The target is an importin N-terminal domain-containing protein from Euphyllophyta.

Target sequence: MAFSSADLLAVCGLLEKALSQDESLRKPAESALTAGENNPGFCSLLLEIMASKDINVNSSARWLASVYLKNNINHCWRVRRDSPVTDEEKSYVRNKLLDLIREENSQIAVQLALVICKIARFDYPKEW

Starting binder sequence: MKITLEAFELTSNSPSSGSRLTVFAAFATVEDDDGEEIVAAGLVPKTDDEEEYRREKRELMALVVEELREYVEEMEQ

The predicted pose of the binder on its target:
Amino acid sequence: MAFSSADLLAVCGLLEKALSQDESLRKPAESALTAGENNPGFCSLLLEIMASKDINVNSSARWLASVYLKNNINHCWRVRRDSPVTDEEKSYVRNKLLDLIREENSQIAVQLALVICKIARFDYPKEW
Amino acid sequence: MKITLEAFELTSNSPSSGSRLTVFAAFATVEDDDGEEIVAAGLVPKTDDEEEYRREKRELMALVVEELREYVEEMEQ
Repeated sequence: MAFSSADLLAVCGLLEKALSQDESLRKPAESALTAGENNPGFCSLLLEIMASKDINVNSSARWLASVYLKNNINHCWRVRRDSPVTDEEKSYVRNKLLDLIREENSQIAVQLALVICKIARFDYPKEW
Repeated sequence: MKITLEAFELTSNSPSSGSRLTVFAAFATVEDDDGEEIVAAGLVPKTDDEEEYRREKRELMALVVEELREYVEEMEQ
């Protein structure tokens, strides 16, 4: 979508730092993740991390990605003048989410259901 | 306080296979002065087995109602 492998790696790193008990690592990472929603493609990138099957991607990082994804949807999914989430990205996200419904990790599966339901409240029935 | 029970059939095209996917979603939302929270949610993917799909949808809806009931009971404490 609208992100690179380097973008993916950078956000994974931020999520790992945001999980740290070391405040000097955690707080800057949290600020960067919150600000990231202003960047086009961030929603798709968080979804890719949440859905990752890569054994090297920490399940806690996948879970935290889902938290930031839900926040991103709450803040940015409504149609508004300056929304960083385009109609093309919304379509990609909706299609990708339904493709992922057979998640084996129960903690992530719960988050997937919550994300789908949050989007459905905005988009059903006209867009979804 | 506002409590909402919703159930939707959501459809999209699979990026991986190109086929259409349909998923039944059911959920309960509680909204108060502090904001809104989905307190129960679940998904049932549609399959070719129509009887199983209908049964799973009914079971999901019953589960969501039960989880909402438990949430409300916790509030009264």

All structures and binding effects described here come from computation, not experiment.

## Variant 1

Is the S12K+E36Y+L43Y variant predicted to bind more tightly or more loosely than the starting binder? More loosely.

Binder Lys12 trades a hydrogen bond to target Asn95 and packing against Leu98 for a salt bridge with Asp99. Tyr36 rests against target Arg121 but cannot keep glutamate's salt bridge. Tyr43 adds a hydrogen bond to the target's Ile101 backbone, apparently too little compensation.

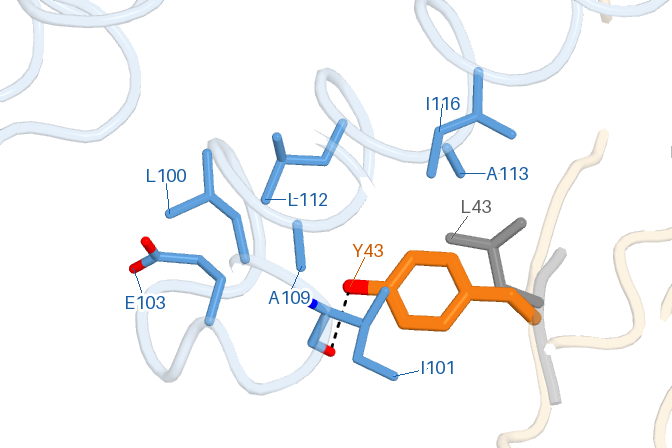
L43Y near target Ile101, Ala113 and Ile116, with the old side chain gray, the new one orange and target residues blue. Dashes in these pictures mark polar contacts in a single prediction; the text counts only contacts that most of the models share.

## Variant 2

What is the computed verdict on L10V+S14H+I38K? Unfavourable; binding goes down.

The shorter Val10 keeps target Trp128 and gains Leu98, but loses Ala120 and Tyr124. Lys38 gives up isoleucine's packing against target Leu114, Cys117 and Lys118, while His14 preserves the hydrogen bond to Asp99. Lost hydrophobic contact is a plausible cause.

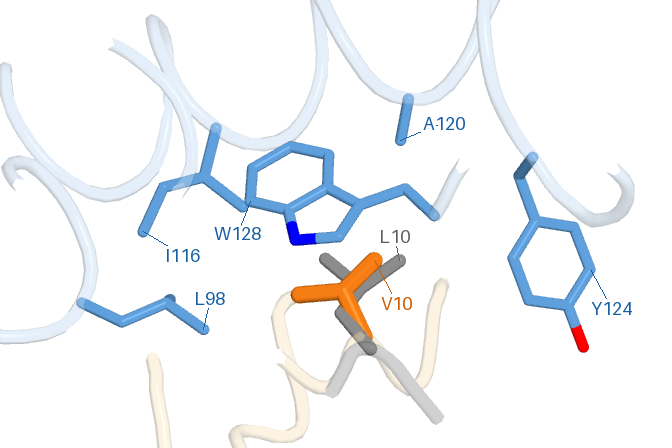
L10V among target Leu98, Ala120, Tyr124 and Trp128.

## Variant 3

Is modelled complex formation favoured or disfavoured by P15T+L21V+E36V? Neither; it is about the same.

Thr15, in a binder loop, hydrogen-bonds to target Asp99 as binder Ser16 stops doing so. Val21 still covers target Leu98, and Val36 loses the salt bridge to Arg121. Either that bridge matters little or the gains offset it.

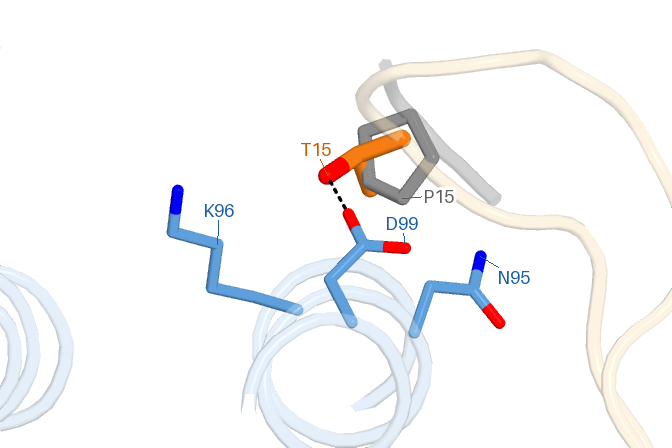
P15T beside target Asn95, Lys96 and Asp99.

## Variant 4

Does N13P+P15L+F27L affect predicted binding? It seems to: binding improves.

Binder Pro13 packs against target Asn95, which asparagine only grazed, and Leu15 reaches target Tyr92 and Lys96. Leu27 keeps phenylalanine's contacts with target Cys117 and Arg121. Broader nonpolar contact along the helix bearing Asn95 may explain the gain, though no swap is tested alone. This becomes the working design.

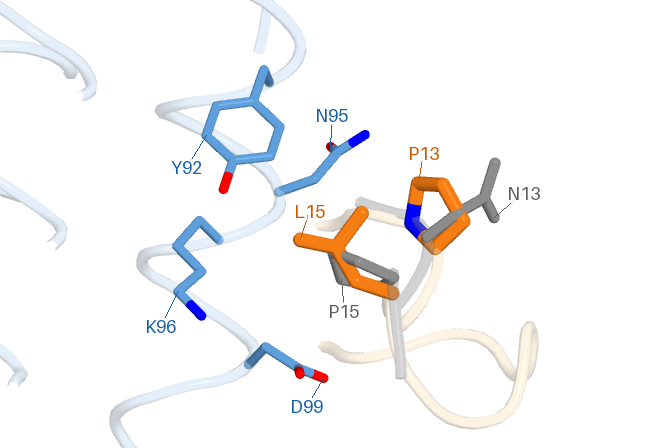
P15L and N13P against target Tyr92, Asn95, Lys96 and Asp99.

## Variant 5

Should we expect F8M+L15M+A41W to bind more tightly or more loosely than the working design? Neither; it is predicted to bind about as well.

Met8 keeps target Ala120 and Tyr124 but loses Cys117 and Arg121, and Met15 shifts to Asp99. On the binder's third strand, the large Trp41 covers target Val110, Ala113, Leu114 and Cys117, perhaps balancing those losses. The swaps are not kept.

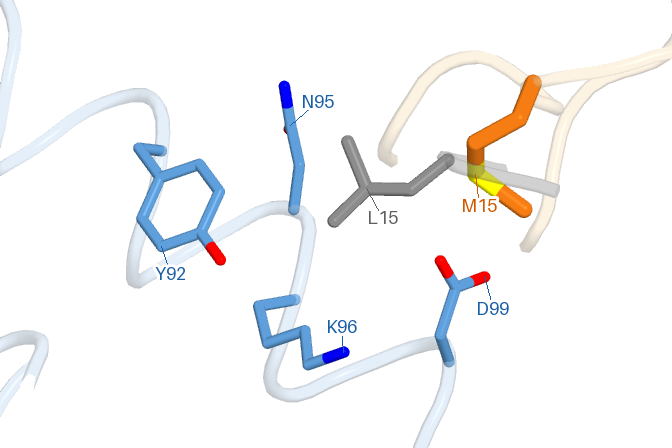
L15M near target Tyr92, Asn95, Lys96 and Asp99.

## Variant 6

How does F8Y+L15K+A25S fare in the prediction? Very unfavourably; binding drops sharply.

Lys15 holds none of leucine's contacts, possibly because its charge is unwelcome near target Lys96, and binder Ser14 loses its hydrogen bond to target Asp99. Tyr8 no longer packs against target Arg121. Both Tyr8 and Ser25 bring hydroxyls to a largely nonpolar surface, which may add to the cost.

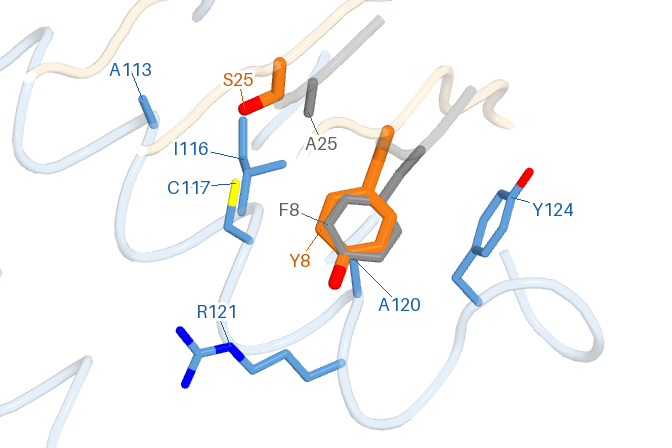
F8Y and A25S facing target Ala113, Ile116, Cys117, Ala120, Arg121 and Tyr124.

## Variant 7

Does T4V+S16E+T22G favour or disfavour the modelled complex? Neither; formation is essentially unaffected.

Binder position 4 stays clear of the target, Glu16 only brushes target Asp99, as serine did, and Gly22 just grazes Ile101. These positions appear peripheral, and the working design stands.

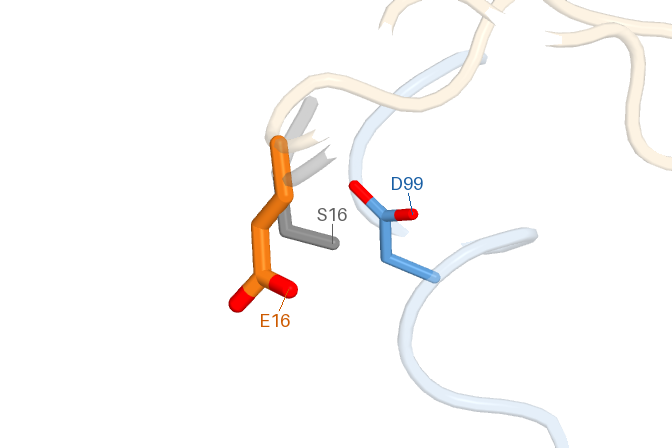
S16E beside target Asp99.

## Variant 8

Does T29S+V39L+Y71A change computed binding? It appears to: binding improves.

Leu39 reaches target Leu114, which the shorter valine did not. Along the same binder strand, Ala41 settles against target Ala113 and Leu114, Ile38 leaves Leu114, and Glu37 takes over the Arg121 salt bridge from Glu36. Ser29 hardly meets the target, and Ala71 makes no steady contact. A better-seated third strand is a plausible explanation. All three swaps join the working design.

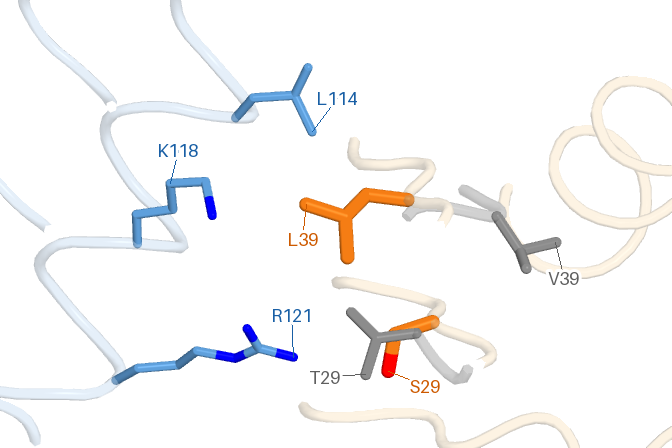
V39L and T29S near target Leu114, Lys118 and Arg121.

## Variant 9

Is S12Y+P13Q+L15W predicted to bind more tightly or more loosely than the working design? Much more loosely.

Binder Ser12 hydrogen-bonded to target Asn95 and Trp128; the bulky Tyr12 loses both bonds and finds the Leu98 backbone instead. Gln13 and Trp15 also give up packing against Asn95, although Trp15 touches Tyr92, Lys96 and Asp99. Releasing target Asn95 at all three positions probably hurts.

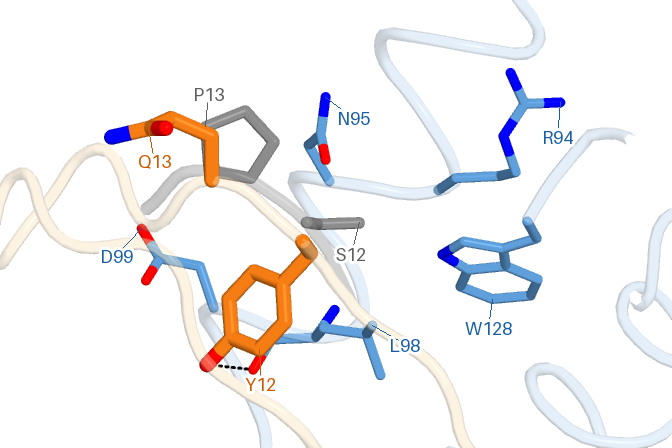
S12Y and P13Q near target Asn95, Leu98, Asp99 and Trp128.

## Variant 10

What verdict does the model give A7I+S16E+T22G? Neutral; binding is flat.

Binder Ile7 only skims target Tyr124, as alanine did, so its extra bulk finds little to cover. Glu16 and Gly22 again remain at the fringe.

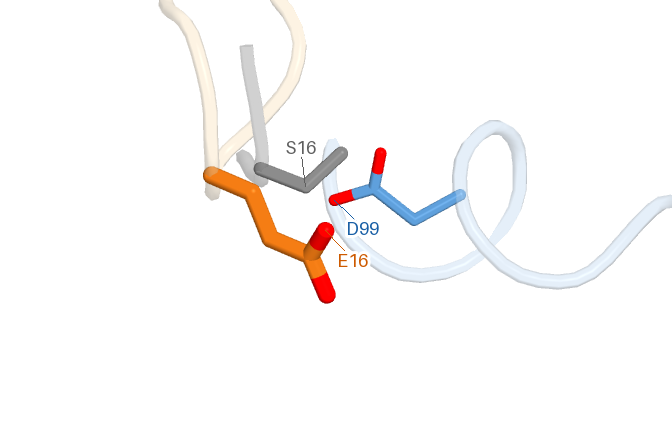
S16E next to target Asp99.

## Variant 11

Is predicted complex formation favoured or disfavoured by S16E+L39E+K57Q? Neither; it barely changes.

Glu39 exchanges packing against target Leu114 for a salt bridge with Lys118, which binder Glu37 also engages. Glu16 stays marginal and Gln57 is away from the interface. Position 39 seems able to use either a nonpolar or a charged partner, but the working design keeps leucine.

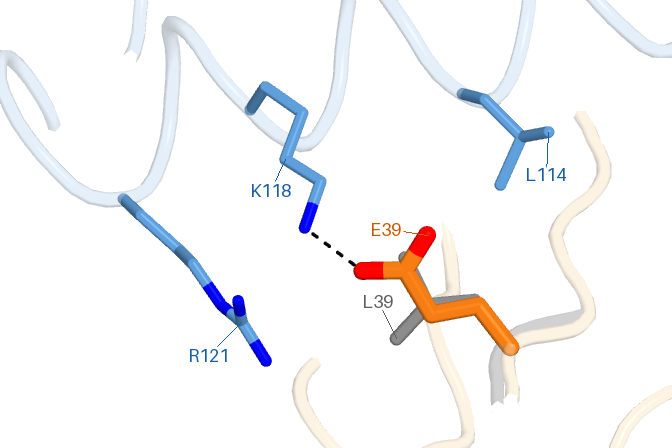
L39E near target Leu114, Lys118 and Arg121.

## Variant 12

Does L21I+V30A+M61I affect modelled binding? It doesn't appear to.

Binder Ile21 keeps target Leu98 and lets go of Asp99, as valine did earlier, suggesting that the Asp99 contact is dispensable here. Binder positions 30 and 61 make no steady target contact before or after.

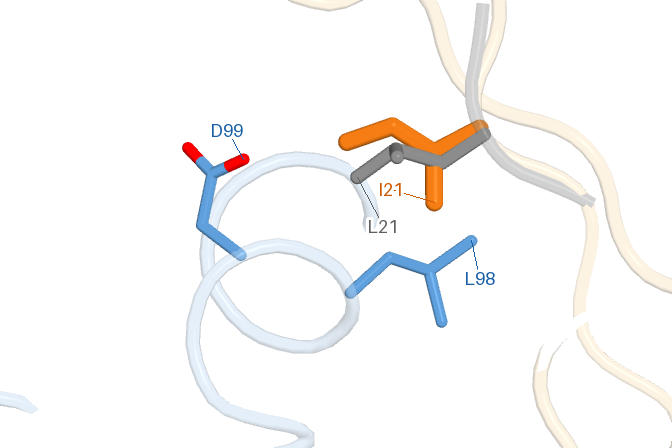
L21I beside target Leu98 and Asp99.

## Variant 13

Would F8M+S14N+S29P be expected to bind more tightly or more loosely than the working design? Far more loosely.

The complex cannot be modelled reliably, so new contacts are unknown. The swaps replace Phe8, which spanned target Cys117 to Tyr124, and Ser14, which hydrogen-bonded to Asp99. Met8 was tolerated in different company, while proline at 29 might disrupt the binder's second strand because it lacks a backbone amide hydrogen.

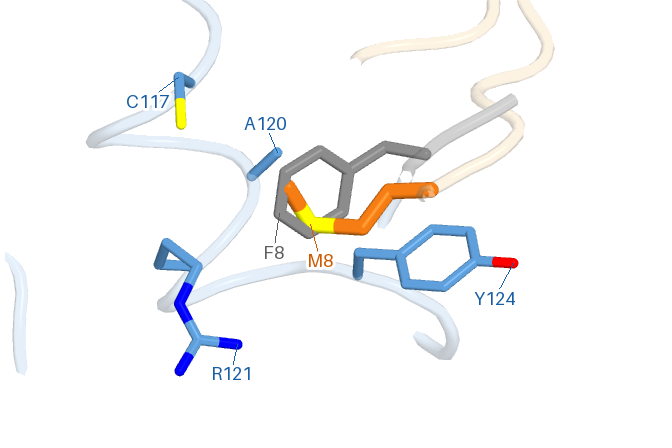
F8M with target Cys117, Ala120, Arg121 and Tyr124.

## Variant 14

What is the predicted verdict on F8Q+L21Q+A41E? Strongly unfavourable; binding goes down.

Again, no trustworthy binding arrangement emerges. Binder Phe8, Leu21 and Ala41 had covered target Tyr124, Leu98 and Leu114, among others. Polar or charged replacements are costly to bury and probably suit these patches poorly, though their shares cannot be separated.

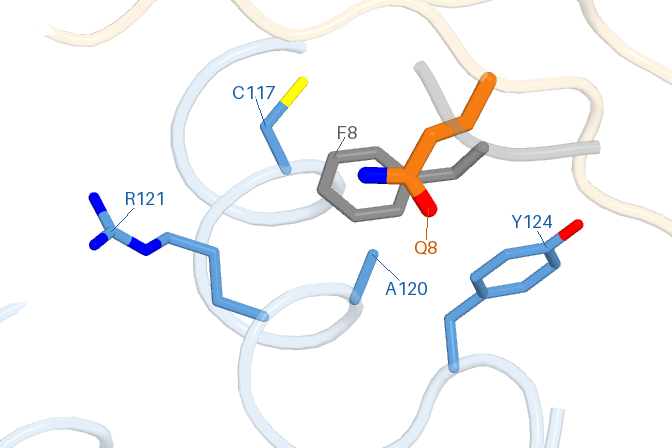
F8Q with target Cys117, Ala120, Arg121 and Tyr124.

## Variant 15

Does F8L+A26F+E37Y favour or disfavour the computed complex? It strongly disfavours it.

Leu8 retains only target Tyr124 of phenylalanine's partners, and neither Phe26 nor Tyr37 holds a steady contact. Binder Glu36 resumes the salt bridge to target Arg121, but Leu39 and Ala41 come away from Leu114. Thinner packing on two binder strands likely contributes.

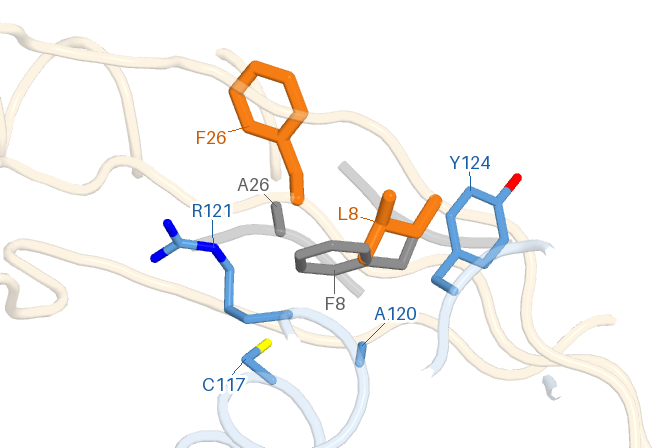
F8L and A26F near target Cys117, Ala120, Arg121 and Tyr124.

## Variant 16

Does E9Y+L21Y+E37Y alter predicted binding? It seems to: binding weakens greatly.

Tyr9 remains marginal, and Tyr37 again gives up the salt bridge to target Arg121, which passes to binder Glu36. Tyr21 packs against target Leu98 and Ile101, while binder Ser12 loses its contacts with Leu98 and Trp128 and its packing on Asn95. The ring may crowd Ser12 out, but E37Y appears in two large drops and is also suspect.

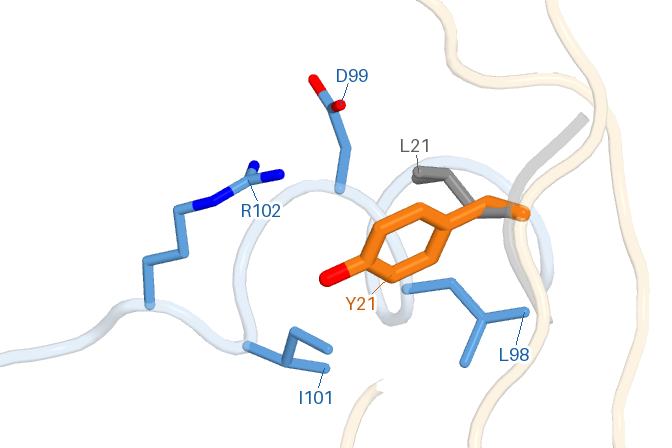
L21Y among target Leu98, Asp99, Ile101 and Arg102.

## What this target wants

The best design is variant 8, which carries N13P+P15L+F27L+T29S+V39L+Y71A and is predicted to bind far better than the starting binder.

Final binder sequence: MKITLEAFELTSPSLSSGSRLTVFAALASVEDDDGEEILAAGLVPKTDDEEEYRREKRELMALVVEELREAVEEMEQ

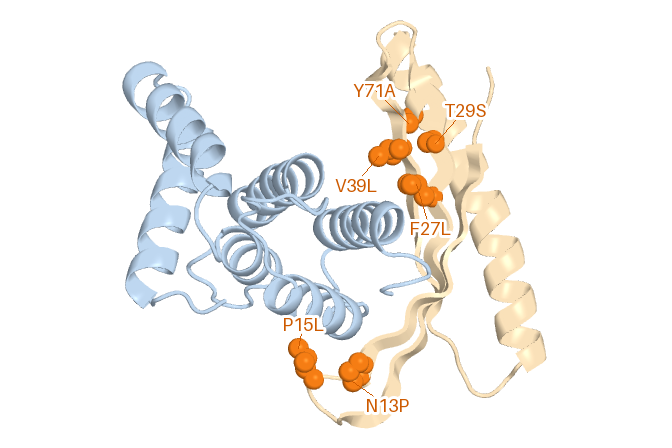
The whole final complex, with the target pale blue, the binder pale orange and side chains that differ from the start as orange spheres.

The predictions favour a largely nonpolar binder sheet laid across the target's helices. Binder Phe8 and Leu10 cover target Ala120 and Tyr124, with Leu10 reaching Trp128 and Leu27 meeting Cys117 and Arg121. An aliphatic residue at binder position 21 joins Val23 over target Leu98. Binder Leu39, Ala41 and Leu43 line target Ala113, Leu114 and Ile116, though variants with Glu39 or Trp41 hold level.

Around target Asn95 and Asp99, the predictions favour small hydrogen-bonding serines at binder positions 12 and 14, with Pro13 and Leu15 supplying packing. Acidic binder residues at 6 and 37 complement target Arg121.

Because swaps come in groups, the cautions are inferences. The models argue against polar groups on the nonpolar patches, bulk at binder position 12, lysine at 15, tyrosine at 21 or 37, and proline at 29.